The surface covered by this binder was a largely helical patch of an HTH hxlR-type domain-containing protein from Bacteroidota, with aromatic and aliphatic side chains bordered by charged and polar ones. A 65-residue minibinder lay across it with two helices. All structures and outcomes here were computed, and none was checked by experiment.

Target sequence: MGVHDAMYVLGGKWKIYIITGLLFSPMRYSELLRNITGISGKALSRELKEMETNHLIKRTVNDTAPISVTYELTEYGQSTRSIIGVLSEWGEEHRELIVKGRES

Starting binder: SFEERRERRELLALLEGFYQFKKIERRVEAGEITPQQAAAMVIRSRSEIMDRAEKISAAEEAAEQ

Here is the predicted structure of the unmutated complex.
Amino acid sequence: MGVHDAMYVLGGKWKIYIITGLLFSPMRYSELLRNITGISGKALSRELKEMETNHLIKRTVNDTAPISVTYELTEYGQSTRSIIGVLSEWGEEHRELIVKGRES
Amino acid sequence: SFEERRERRELLALLEGFYQFKKIERRVEAGEITPQQAAAMVIRSRSEIMDRAEKISAAEEAAEQ
């Protein structure tokens, strides 16, 4: 049942895109909200809280005026890089095979 | 069926989320974009992928009507 747990953690409408983005750089809450077209603040906050509860991300409240909140991957969250990388490479190879087809 | 087409579109969107990581990673490594730009691009891409999927679904439904 390990696959079900992985899909629960990485699956859904938003989580894979958030995780993959954060693999490149921490992001402020406002940046996440602005860049995900169509997400509500409530929905984004719920997704981020679930990811925090699963130990994938950590939230930092910055001492700025106005106060800002930054999200970044934990060490555990960073461990998804290898899984995402393997899937990305395989998917690229698969897509090339499917799109180009086999030449007869 | 409608449900099978919907499930297929959602799977494609998920797979597109995985597929783009290495492409964007290579661009960062080559210095073509910054890590901050890459993060924003990844996150923004979901809506673009879902928007295309919705347009395709609407066209398929119209053709069936």

The first variant combined the binder edits E25I, R26Y and R44L, and was predicted to be strongly deleterious relative to the start. On binder helix 1, Glu25 and Arg26 had formed salt bridges with target Arg81 and Glu92, respectively, while Arg44 on helix 2 had hydrogen-bonded to target Asn35. No reliable pose emerged. Losing these polar links was a plausible cause, though no single edit could be blamed.

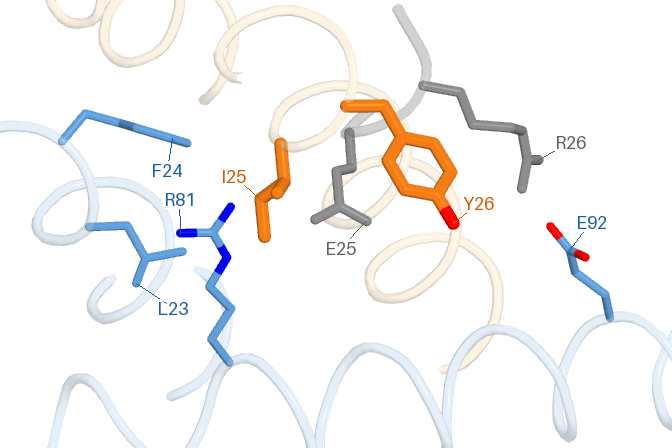
E25I and R26Y near target Leu23, Phe24, Arg81 and Glu92, with old side chains gray, new ones orange and target residues blue. Here and below, any dashes link polar atoms that lie close in one sampled model; the text goes by what most predictions agree on, which may be fewer bonds.

T34S was predicted to be neutral and was not kept. Neither threonine nor serine at this binder loop position made lasting contact with the target, so the missing methyl group probably mattered little.

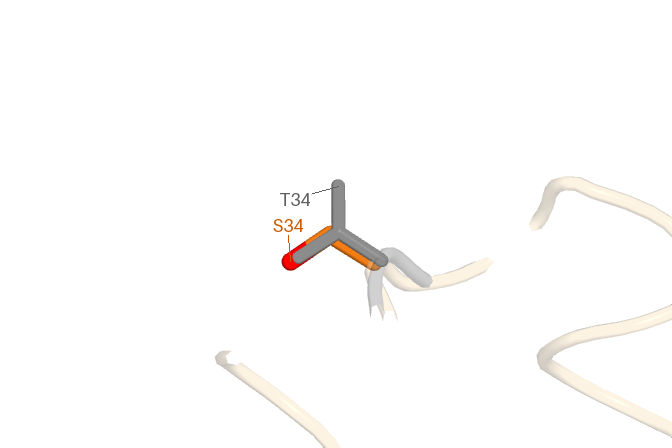
T34S, with no target residue close enough to draw.

For S47D, on binder helix 2, the prediction was deleterious. Aspartate rested against target Thr37 just as serine had, so the contacts did not explain the decline. Placing a charge at the interface may have carried a desolvation cost.

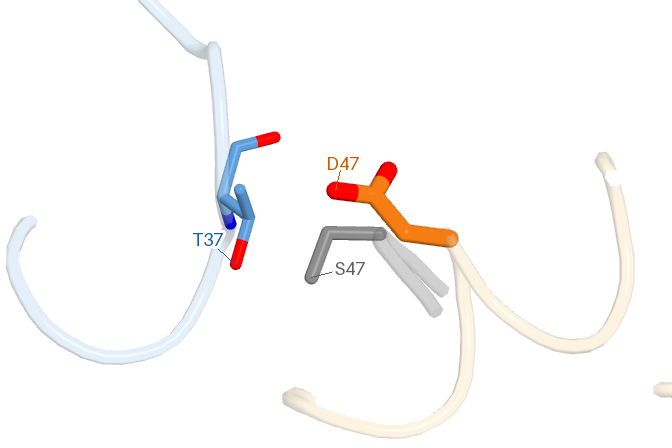
S47D beside target Thr37.

Together, V28Y, V42Y and S45M were predicted to be deleterious. Binder Val28 had touched target Phe24, binder Val42 had fitted against target Thr20, Gly21 and Phe24, and binder Ser45 had grazed target Tyr17. The variant could not be placed with confidence. Crowding by a tyrosine opposite Gly21 was one possible reason, but all three side chains had grown.

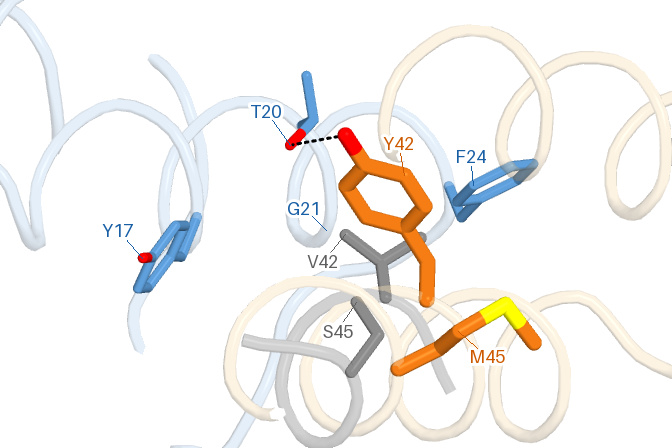
V42Y and S45M with target Tyr17, Thr20, Gly21 and Phe24.

E25L alone was predicted to be deleterious. Leucine kept the contact with target Phe24 but gave up the salt bridge to Arg81. Binder Phe21 also lost target Arg81 and Gly85, and binder Tyr19 lost target Gly91. A purely nonpolar side chain seemed a poorer neighbor for the target's arginine.

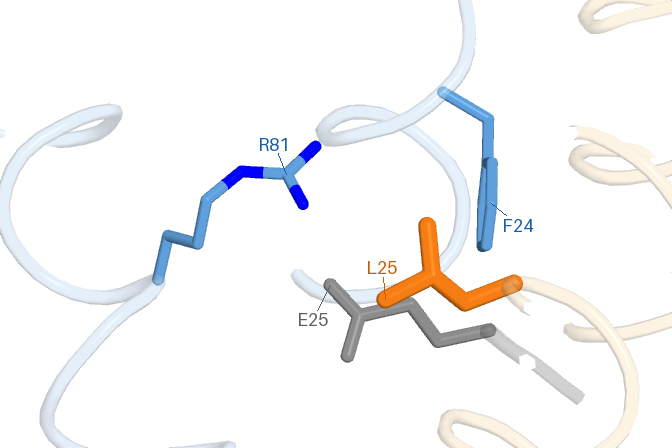
E25L with target Phe24 and Arg81.

The combination of P35W, A38F and R44H, all on helix 2, was predicted to be strongly deleterious. Binder Pro35 had brushed target Phe24 and Ser25, binder Ala38 had sat against that same phenylalanine, and binder Arg44 had reached target Asn35. No dependable complex was obtained. The new rings may have overfilled the space around Phe24, or histidine may have been too short to replace arginine.

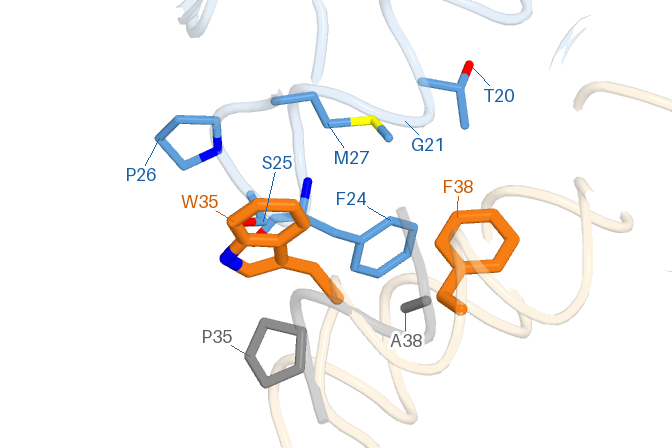
P35W and A38F laid onto the earlier design's pose, near target Phe24, Ser25, Pro26 and Met27.

F21E, on helix 1, was predicted to be strongly deleterious. Binder Phe21 had nestled among target Thr20, Leu23, Phe24, Arg81, Ile84 and Gly85, and with glutamate there was no convincing pose. The edit probably both removed central packing and put a charge in a mostly hydrophobic pocket.

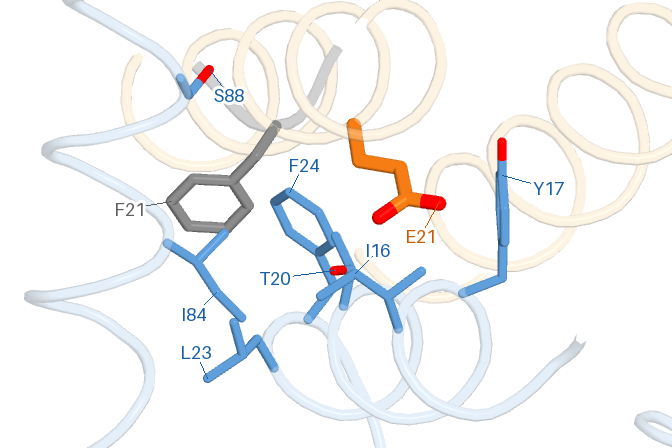
F21E laid onto the earlier design's pose, among target Thr20, Leu23, Phe24 and Ile84.

A variant carrying E25L, P35Q and A40I gave a deleterious prediction. Binder Leu25 again lacked the bridge to target Arg81, Gln35 only skimmed target Phe24 and Ser25 as proline had, and Ile40 leaned on target Asn35, which alanine had scarcely reached. Binder Phe18 gained packing with target Ser88 but lost Ile16, and binder Tyr19 lost target Ser88 and Gly91. E25L had been unfavorable alone, and its companions did not rescue it.

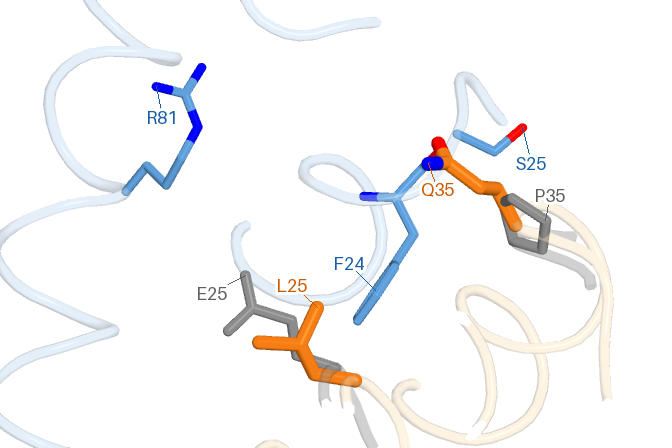
E25L and P35Q with target Phe24, Ser25 and Arg81.

A13W, F18W and A40L were jointly predicted to be deleterious. Binder Ala13 had made a backbone hydrogen bond to target Tyr17, binder Phe18 had lain against target Ile16, Ile84 and Leu87, and binder Ala40 had been at the interface's fringe. The tryptophans may have been too bulky, but without a trustworthy pose the cause stayed open. The starting design remained the running best.

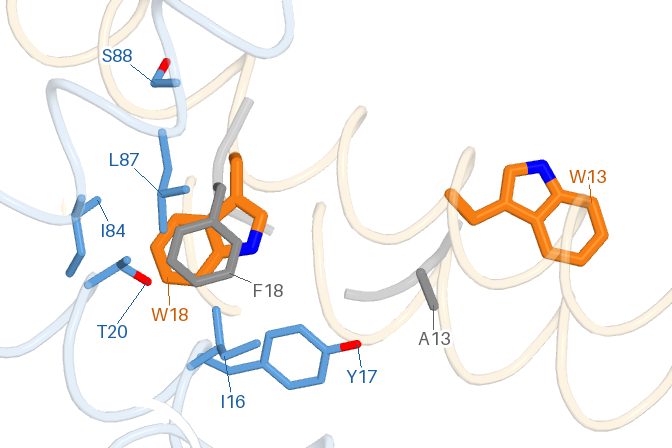
F18W and A13W near target Ile16, Tyr17, Ile84 and Leu87.

R46H, on helix 2, was predicted to be strongly beneficial and became the running best. Arginine had touched target Lys13, Trp14 and Tyr17 and hydrogen-bonded to the Lys13 backbone, whereas histidine kept only Tyr17. Elsewhere, binder Leu15 gained target Trp90, Gly91 and His94, while binder Tyr19 lost target Ser88 and Gly91 and binder Phe21 lost target Arg81. The local contacts alone did not explain the gain. Removing a long cationic side chain from beside a lysine may have eased repulsion and let the binder settle differently.

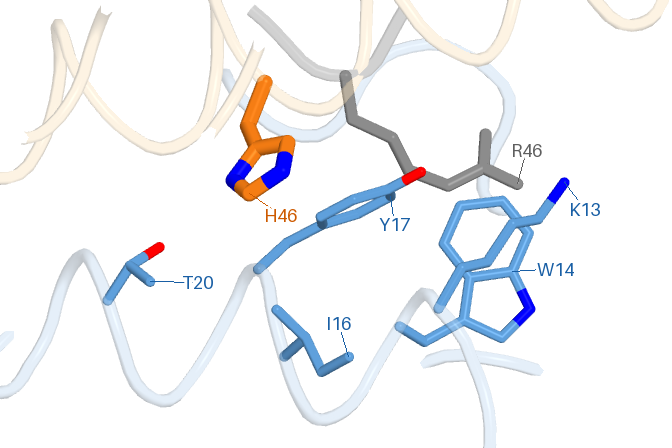
R46H with target Lys13, Trp14, Ile16, Tyr17 and Thr20.

On that background, L12D, E25Q and H46F were predicted to be beneficial, and all were carried into the new running best. Binder Leu12 had only grazed target Ile98, whereas Asp12 hydrogen-bonded to target His94. Binder Phe46 extended the histidine's contact with target Tyr17 to Ile16 and Thr20, as might suit a larger, more hydrophobic ring. Binder Gln25 kept target Phe24 without the Arg81 salt bridge, so that bridge was dispensable here. Glutamine's polarity may have suited the site better than leucine, or the other edits may have covered a loss; their effects were not separated.

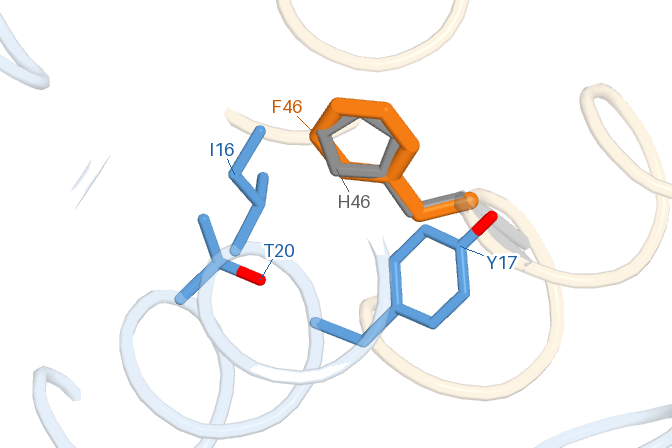
H46F against target Ile16, Tyr17 and Thr20.

Against this running best, A39L was predicted to be strongly deleterious. Binder Ala39, on helix 2, had fitted against target Gly21 and Met27, and the leucine variant yielded no credible complex. A glycine lets a neighboring helix approach closely, which probably left room for little more than a methyl group.

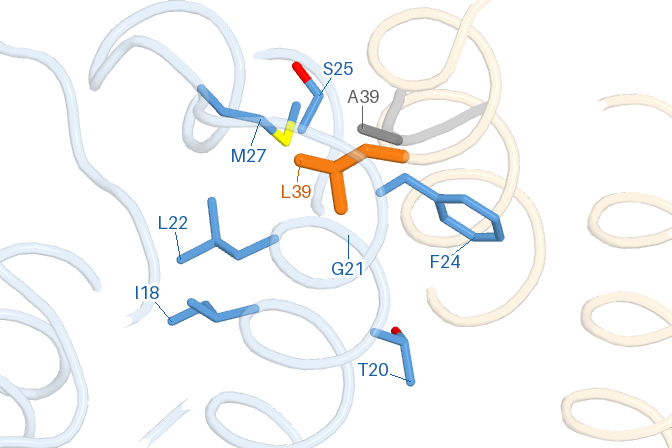
A39L laid onto the earlier design's pose, near target Gly21, Phe24 and Met27.

The set F18Y, V28Y and E54Q was predicted to be neutral and was not retained. Binder Tyr18 preserved the packing with target Ile16, Ile84 and Leu87, though not the backbone hydrogen bond to Ser88. Binder Tyr28 stayed on target Phe24, which binder Ile24 no longer touched, and binder Gln54 lost the glutamate's salt bridge to target Lys13. Opposing effects could have cancelled, but the tolerance of V28Y here made V42Y or S45M the likelier problem in its earlier combination.

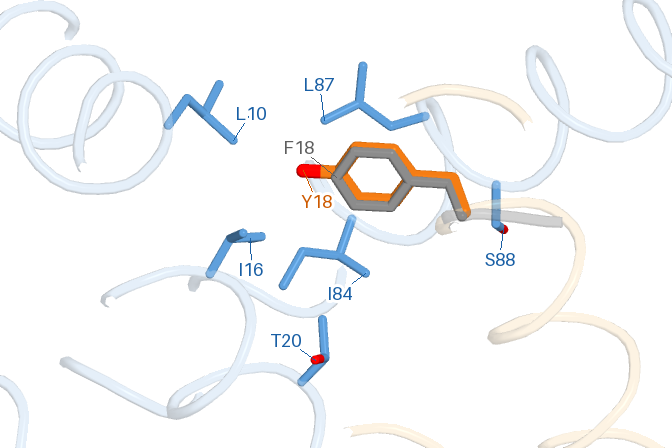
F18Y among target Ile16, Ile84, Leu87 and Ser88.

With A40P, the predicted effect was neutral, and alanine stayed. That binder residue had hardly reached target Met27 and Asn35; proline settled against Met27, and binder Pro35 gained target Phe24. Proline usually strains a helix, which may have offset the added packing.

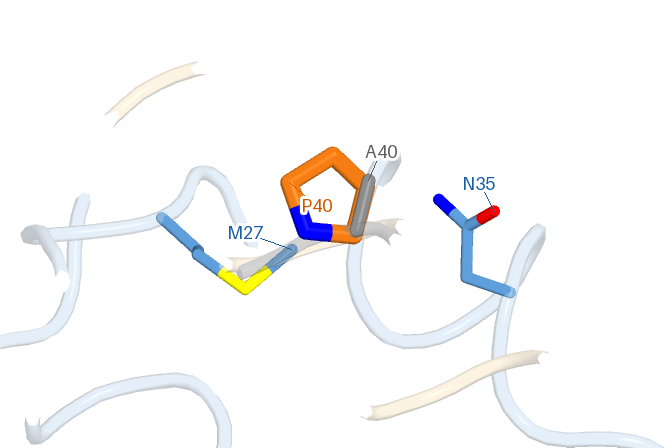
A40P beside target Met27 and Asn35.

R8L, early in helix 1, was predicted to be neutral and was left out. Neither side chain engaged the target consistently, and a new contact between binder Lys22 and target Glu92 brought no evident advantage.

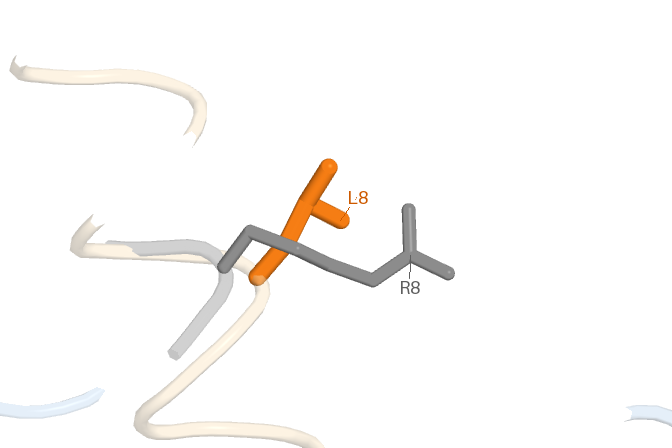
R8L, with no target residue within drawing range.

For F21Y the prediction was neutral, leaving the running best unchanged. Tyrosine kept target Thr20, Phe24 and Ile84 but lost Leu23, and binder Phe18 lost its backbone hydrogen bond to target Ser88. Set beside F21E, this suggested that the pocket favored an aromatic ring and could tolerate an added hydroxyl.

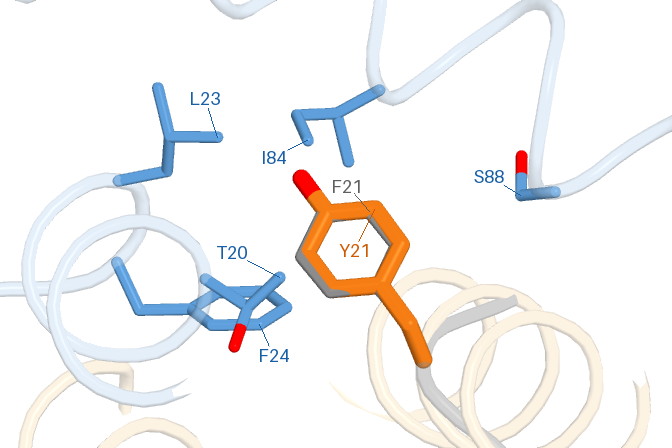
F21Y with target Thr20, Leu23, Phe24, Ile84 and Ser88.

The best design overall carried L12D, E25Q and R46F, the last reached by way of histidine. It was predicted to be a large improvement on the start, with a confidently modelled interface.

Final binder: SFEERRERRELDALLEGFYQFKKIQRRVEAGEITPQQAAAMVIRSFSEIMDRAEKISAAEEAAEQ

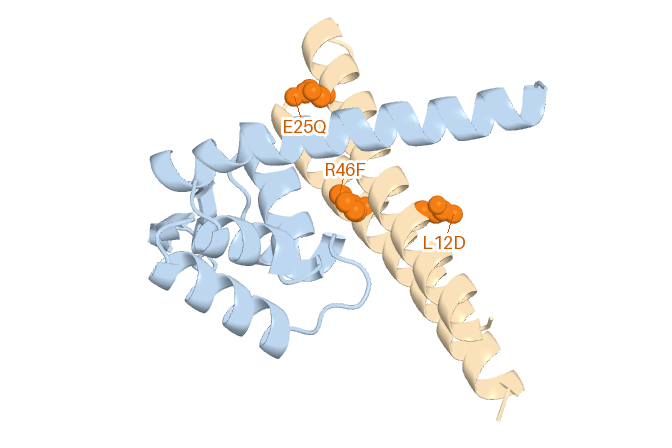
The whole final complex, with the target pale blue, the binder pale orange and side chains that differ from the start as orange spheres.

Taken together, the predictions favored an aromatic core on the binder: Phe21 in the target pocket formed by Thr20, Leu23, Phe24 and Ile84, Phe18 against target Ile16, Ile84 and Leu87, and a ring in place of arginine at position 46, facing target Tyr17. Tyrosine was tolerated at binder position 21 and, in combination, at 18 and 28. Binder Leu15 extended the packing to target Trp90 and His94, while compact binder residues Ala38, Ala39 and Val42 suited the close approach to target Gly21 and Phe24.

Around that core, the favored design kept a polar rim, with binder Glu16, Lys22 and Arg26 paired with target Arg95, Glu89 and Glu92, respectively, and hydrogen bonds from binder Asp12, Arg44 and Ser47. The clearest binder changes to avoid, each predicted to be deleterious alone, were glutamate at 21, leucine at 39 or 25, and aspartate at 47. Large aromatics at 38 and 42 also looked risky, although that evidence came only from combined edits.